# A nanobody's CDR2 and CDR3 against a bacterial immunity protein

The starting design is a 123-residue nanobody that sits mainly on the loops of its target, the immunity protein of metallopeptidase 4 toxin from Enterobacteriaceae.

Target sequence: MIKHNKITIEMALDLARRELELREIPYIKNSLHANYSYKSISIGSKQGWLISAKLKVPETFEPDMIFIEISDPEGFINIPDVL

Starting nanobody: EVQLVESGGGLVQAGGSLRLSCAASGFTFSRYAMGWYRQAPGKQRVVVASILSSGLAFSSNSVKGRFTISRDNAKNTVYLQMNSLKPEDTAVYYCAKYRAAADIDGDPRDAYWGQGTQVTVSS

Structure prediction before any mutation:
């Protein structure tokens, strides 16, 4: 059975990178990992991409990771830890 | 002119809590990262928490999650919630304005500073 996710993994990674840069969040560019969730996204249709990135911050600081949610098919973006 | 005015310091018993406030003026508050530093007698000023213009908040692992920085852009105010206070937390606490939205790397010479507020934690 073929499932049609409107937002591909490549699109999701590009959207996440653009959002992190737009908000001026310091991240390590090659650290992004994407996982698809069918029910754990907090916005839109409740399914989509959960993307993690390592933060480019001093080692003495916590946290060192940030998470980006992208709803599918809508493409709504939420970063739970920011305003 | 940039002005940062700290308040909320005082004498507290170990295990207690305090909330520091920093009223900011003279710049577009919402566009800059802000921080809290402290300086104990005879020691260098060190960072304890920072917050980006985006609201993304960090704390030094030296305070082990006991301190939480926050900001209210409508009131031009940054806060430091200090819980489970220890005598080692005794210091003058300074509010700091960074030069950019995400400049939090901890060089105190690059920040604008308030006058400080004394926190004294008795055993």
């Amino acid at each position: 059975m073929i499932k049609h996710n409107k937002i591909t993994i490549e699109m999701a990674l590009d959207l996440a990178r653009r959002e992190l840069e737009l908000r001026e969040i310091p991240y390590i560019k090659n650290s992004l990992h994407a996982n698809y969730s069918y029910k754990s996204i907090s916005i839109g249709s409740k399914q989509g991409w959960l993307i993690s990135a390592k933060l480019k911050v001093p080692e003495t600081f916590e946290p060192d990771m940030i998470f980006i949610e992208i709803s599918d098919p809508e493409g709504f973006i939420n970063i739970p830890d920011v305003l | 002119e940039v002005q940062l005015v700290e308040s909320g310091g005082g004498l507290v018993q170990a295990g207690g809590s305090l909330r520091l406030s920093c009223a900011a003026s003279g710049f577009t508050f919402s566009r800059y990262a802000m921080g809290w530093y402290r300086q104990a007698p005879g020691k260098q000023r060190v960072v304890v928490a920072s917050i980006l213009s985006s609201g993304l908040a960090f704390s030094s692992n030296s305070v082990k999650g006991r301190f939480t920085i926050s900001r209210d852009n409508a009131k031009n105010t940054v806060y430091l919630q200090m819980n489970s206070l220890k005598p080692e937390d005794t210091a003058v606490y300074y509010c700091a304005k960074y030069r950019a939205a995400a400049d939090i790397d901890g060089d105190p010479r690059d920040a604008y500073w308030g006058q400080g507020t004394q926190v004294t934690v008795s055993s």

Numbering runs sequentially along each chain, without an antibody scheme. In CDR2, L52 rests on target P26, while L56 and F58 cover a hydrophobic surface made of target L55, V57, F61, P63, I66 and V82. Nanobody S54, S59 and N61 form backbone hydrogen bonds with target L83, E62 and T60, respectively. CDR3 meets target E24, P26, V57 and F61.

All structures and binding outcomes here are computed, not measured. Each nanobody mutant is built from, and compared with, the best design so far, called the incumbent.

## CDR2 and the neighboring CDR3 loop

The first mutant changes F to L at position 58, where the ring lies against target L55, V57, F61 and P63. Predicted affinity rises sharply, and this becomes the incumbent. Leucine keeps all those partners except L55, although nanobody S54 loosens its hold on target V82 and L83. A smaller aliphatic side chain probably fits this surface more comfortably.

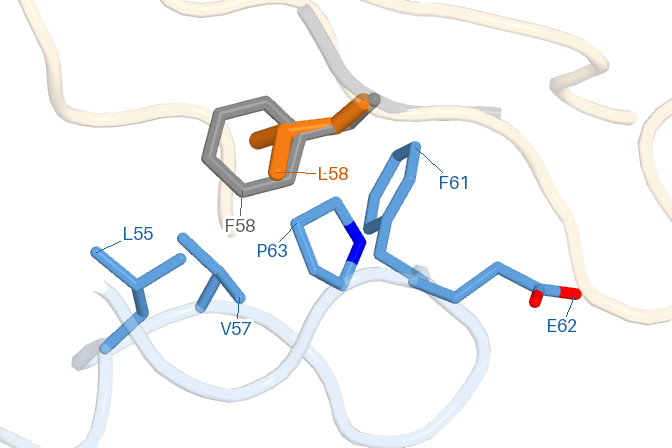
F to L at position 58, with the old side chain gray, the new one orange, and target L55, V57, F61, E62 and P63 blue. Here and below, any dashes link polar atoms that lie close in one sampled model; the description keeps to bonds found in a majority of the models.

Next come S to Y at position 59, whose backbone bonds to target E62, and D to L at position 105, which grazes target P58. The mutant ranks far worse. It has no reliable pose, so contacts cannot show which mutation is responsible.

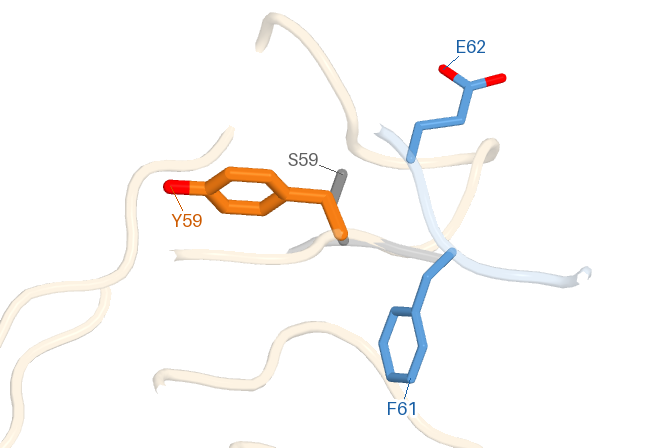
S to Y at position 59, beside target F61 and E62.

L to F at position 52 and L to P at position 56 alter, respectively, the contact with target P26 and the cover over target L55, I66 and V82. The modelled interaction gets much weaker, and the placement becomes uncertain. Proline may distort CDR2, or the ring may crowd target P26.

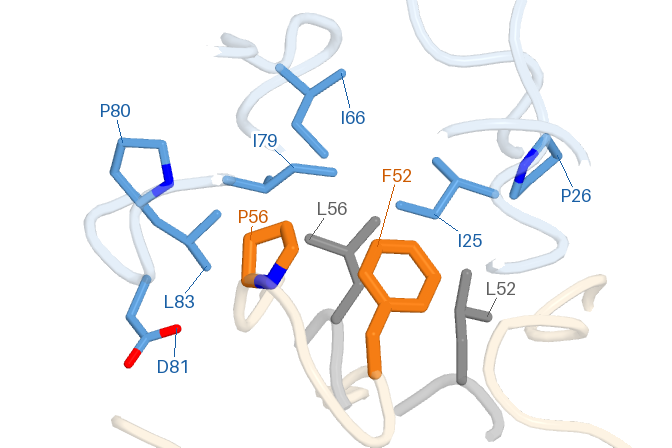
L to F at position 52 and L to P at position 56, near target I25, P26, I66 and L83.

S to V at position 53 is paired with D to M at position 105, replacing residues that brush target E24 and P58, respectively. Predicted affinity falls steeply. Methionine settles against target K56, V57 and P58, valine still skims target E24, and nanobody A102 loses target P26. The contacts do not readily explain so large a drop.

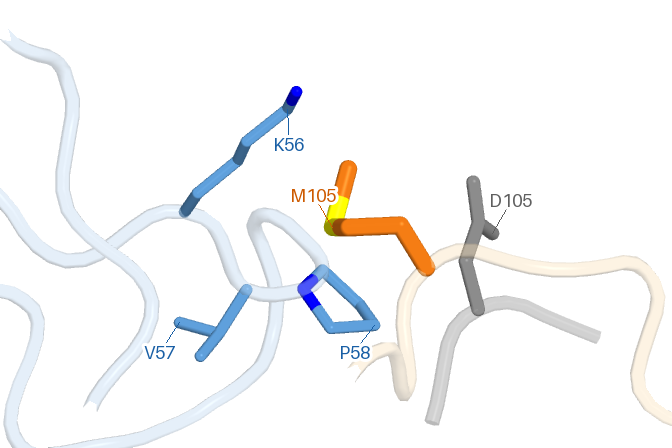
D to M at position 105, with target K56, V57 and P58.

L to Y at position 58 replaces the leucine lying on target V57, F61 and P63. This alone is predicted to diminish binding greatly, and no dependable pose emerges. Both aromatic residues tried here trail leucine, suggesting limited room, and tyrosine's hydroxyl may also be costly to bury.

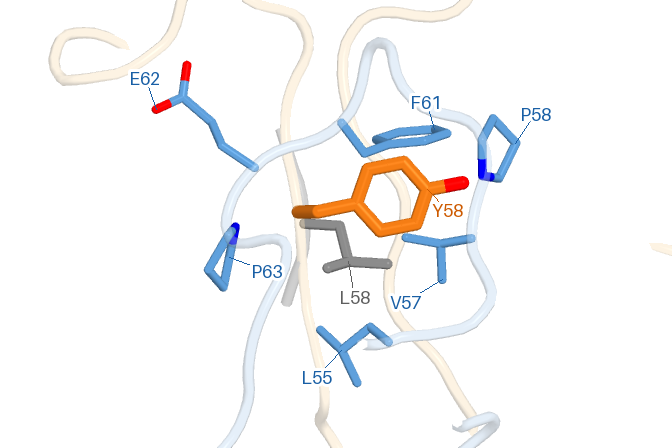
L to Y at position 58, overlaid on the incumbent's pose near target V57, F61 and P63.

Another mutant carries S to W at position 54 and A to Y at position 57. The serine lightly touches target R23, I25 and V82, and the alanine target E62 and P63. It ranks far below the incumbent, without a clear binding arrangement. One or both sites may lack space for a ring.

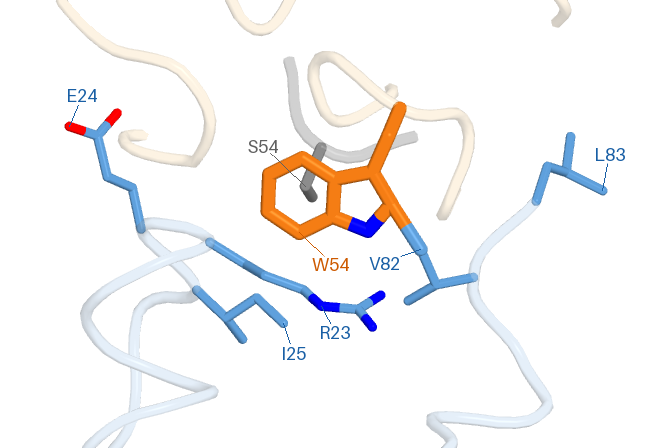
S to W at position 54, among target R23, I25, V82 and L83.

S to G at position 53 and S to E at position 54 replace the serines bordering target R23, E24, I25 and V82. Predicted binding drops heavily, leaving the pose unresolved. Glycine could loosen the loop, while glutamate could be repelled by target E24.

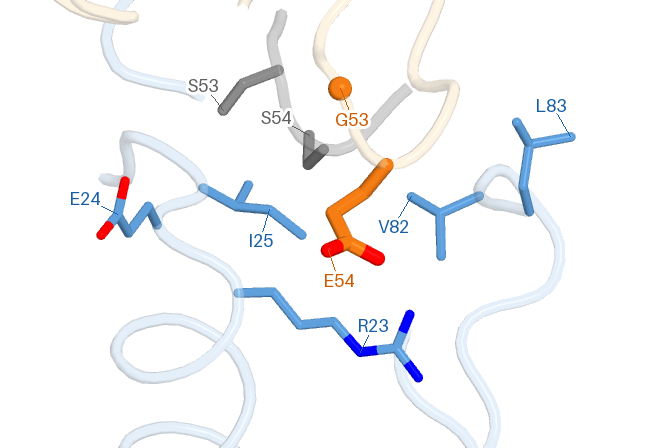
S to G at position 53 and S to E at position 54, near target R23, E24, I25 and V82.

## Around target F61, E62 and E24

S to Y at position 59, the backbone partner of target E62, now comes with A to L at position 101, which just reaches target E24. The modelled interaction is far weaker. With no trustworthy pose, the added bulk at either site remains a possible cause.

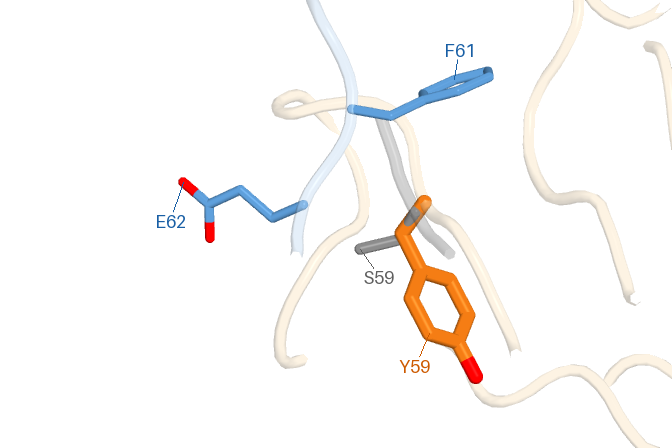
S to Y at position 59, shown with target F61 and E62.

L to Y at position 58 joins I to W at position 104. Both old residues press on target V57 and F61, with the leucine also on target P63 and the isoleucine on target P58. The pair ranks far worse and cannot be placed reliably. Tyrosine alone already does that, so little can be inferred about tryptophan.

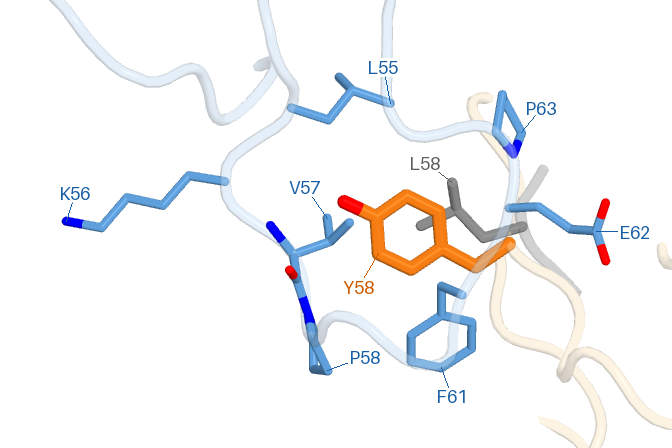
L to Y at position 58, superimposed on the incumbent's pose beside target V57, P58, F61 and P63.

A to P at position 101 and I to F at position 104 change a faint contact with target E24 and the packing on target V57, P58 and F61. Predicted affinity falls. Proline makes no lasting contact, and phenylalanine keeps target V57 but trades P58 and F61 for P26. CDR2 also loses some packing, so the CDR3 changes may shift the wider interface.

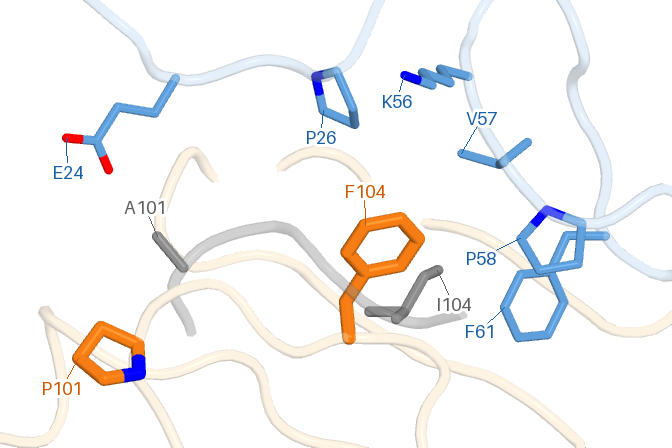
A to P at position 101 and I to F at position 104, with target E24, P26, V57, P58 and F61.

The next mutant combines S to Y at position 59, alongside target E62, with A to P at position 101, at the fringe of target E24. It ranks worse. Tyrosine keeps the backbone bond and proline still grazes its neighbor, but nanobody N61 loses its hydrogen bonds to target T60, and nanobody L58 leaves target P63. Poorer seating along this target loop may be the cost.

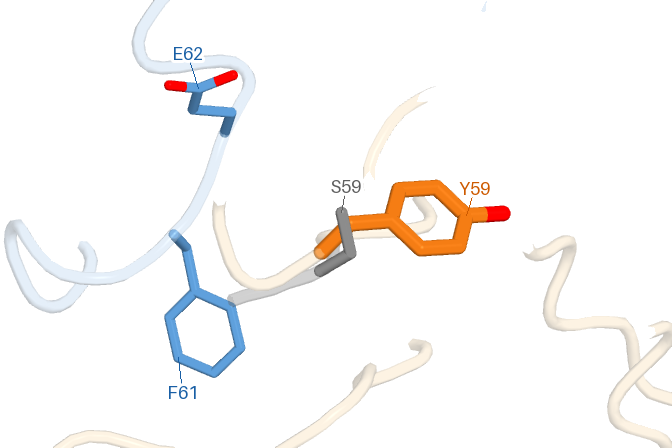
S to Y at position 59, next to target F61 and E62.

S to Y at position 59, bonded to target E62, is also tried with D to Y at position 110, which has no stable target contact. These mutations are predicted to diminish binding severely. The backbone bond survives and nanobody Y110 finds no steady partner, so the contacts leave this result unexplained.

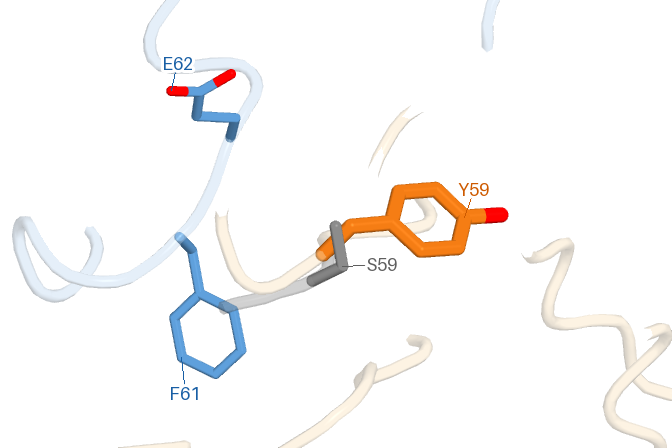
Target F61 and E62 beside S to Y at position 59.

## The rim, from target L83 to K56

S to A at position 53 and S to A at position 54 remove the hydroxyls from residues that skim target R23, E24, I25 and V82. The modelled interaction gets stronger, and both alanines enter the incumbent. Nanobody A54 nestles against target I25 and V82 and restores the backbone bond to target L83, which nanobody A53 lightly touches. A small nonpolar group plausibly suits this corner, though neither mutation is tested alone.

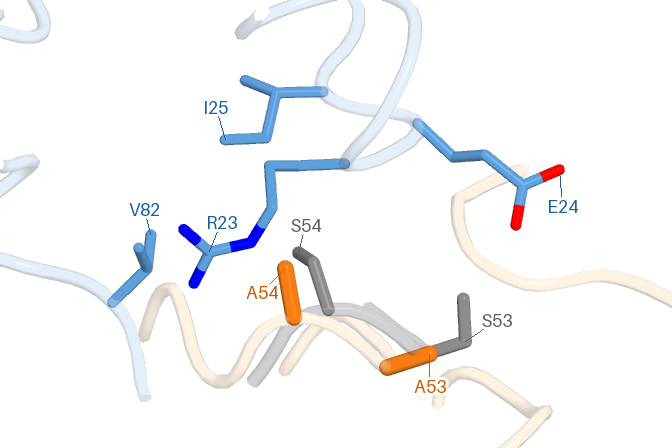
S to A at positions 53 and 54, with target R23, E24, I25 and V82.

In CDR3, A to G at position 102 and D to F at position 105 replace residues resting on target P26 and P58, respectively. Predicted affinity rises, and both mutations are carried forward. Glycine only brushes target E24 and P26, while phenylalanine spreads across target K56, V57 and P58. The gain could reflect that packing, the removal of a charge, or a more flexible loop.

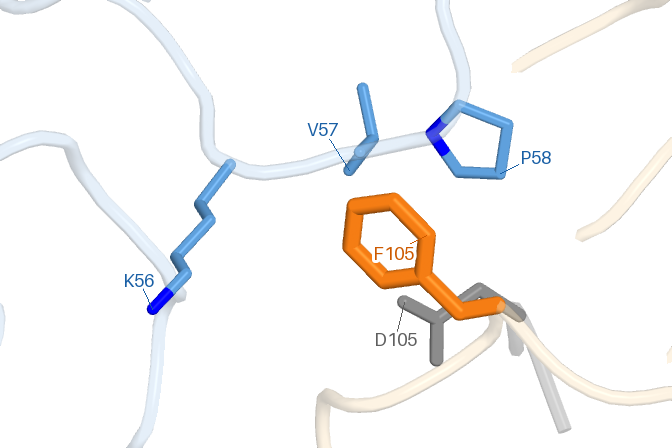
D to F at position 105, beside target K56, V57 and P58.

## The patch at target V57, P58 and F61

S to F at position 50 replaces a serine that sits against target F61. The mutant ranks far worse. The new ring touches the same residue, but nanobody L58 and I104 both lose it, and I104 also loses target V57. The bulkier side chain appears to displace its neighbors from the target.

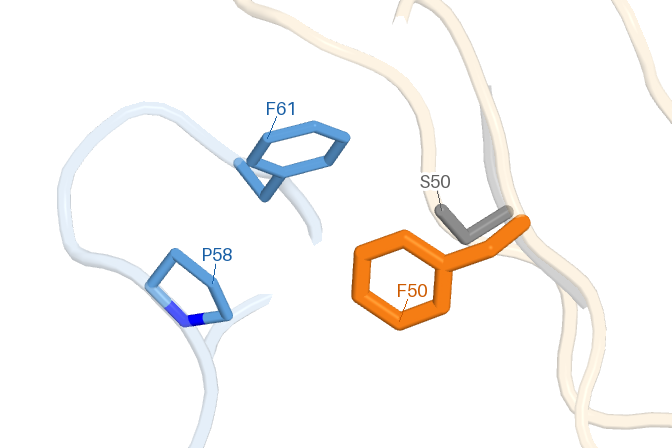
S to F at position 50, with target P58 and F61.

S to V at position 50 and I to F at position 104 both alter partners of target F61, and the isoleucine also covers target V57 and P58. The modelled interaction weakens. Valine holds no steady contact, phenylalanine lies on target P26 instead, and nanobody L58 loses target F61. Disturbed packing around that target ring is again a likely cause.

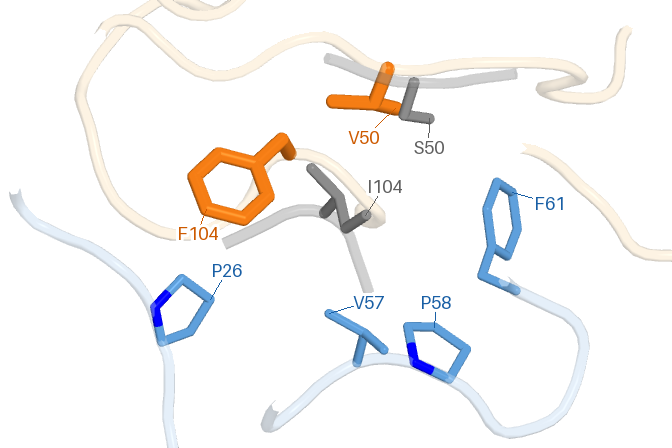
S to V at position 50 and I to F at position 104, near target P26, V57, P58 and F61.

F to S at position 105 removes the ring lying across target K56, V57 and P58. Predicted affinity is essentially unchanged, and the incumbent stays. Serine hardly reaches target P58, so the ring's packing seems dispensable. The earlier gain may owe more to glycine at position 102 or to losing the aspartate.

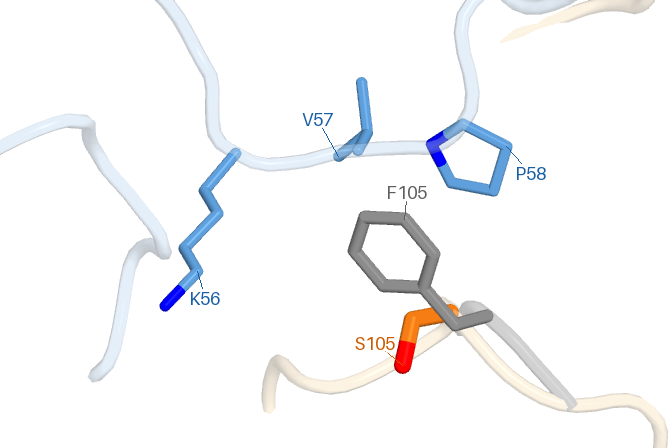
F to S at position 105, with target K56, V57 and P58.

## The interface as a whole

The best design carries A53, A54, L58, G102 and F105. It ranks far better than the start, and its interface is predicted with confidence.

Final nanobody: EVQLVESGGGLVQAGGSLRLSCAASGFTFSRYAMGWYRQAPGKQRVVVASILAAGLALSSNSVKGRFTISRDNAKNTVYLQMNSLKPEDTAVYYCAKYRAAGDIFGDPRDAYWGQGTQVTVSS

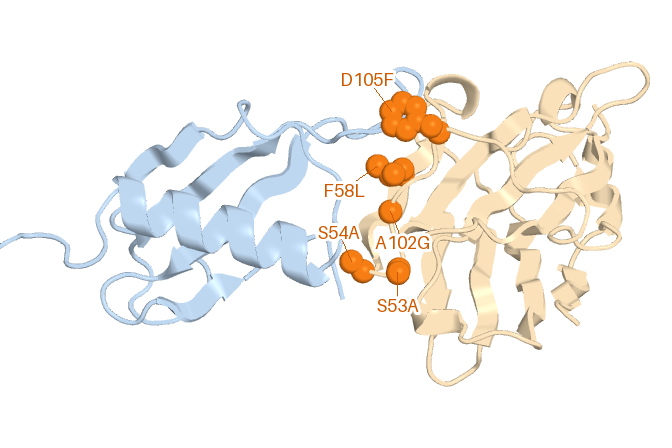
The final complex, with the target pale blue, the nanobody pale orange, and side chains that differ from the start as orange spheres.

The predictions favor a binder that surrounds target F61 with modest side chains: V47, a small S50, and aliphatic L58 and I104. Leucine at position 58 is the best-supported choice, since its gain is seen in isolation. Nanobody L52 and L56 extend the hydrophobic cover to target P26, L55 and I66.

They also favor close backbone pairing, from nanobody A54 to target L83, S59 to target E62, and N61 to target T60. Alanines at positions 53 and 54 are preferred as a pair, and with glycine at position 102, position 105 accepts phenylalanine or serine.

The clearest things to avoid are aromatic rings at positions 50 and 58. Mutants with rings at positions 54, 59 or 104, or proline at 56 or 101, also rank lower, though always alongside another mutation. For this target, the predictions reward a compact fit more consistently than added bulk.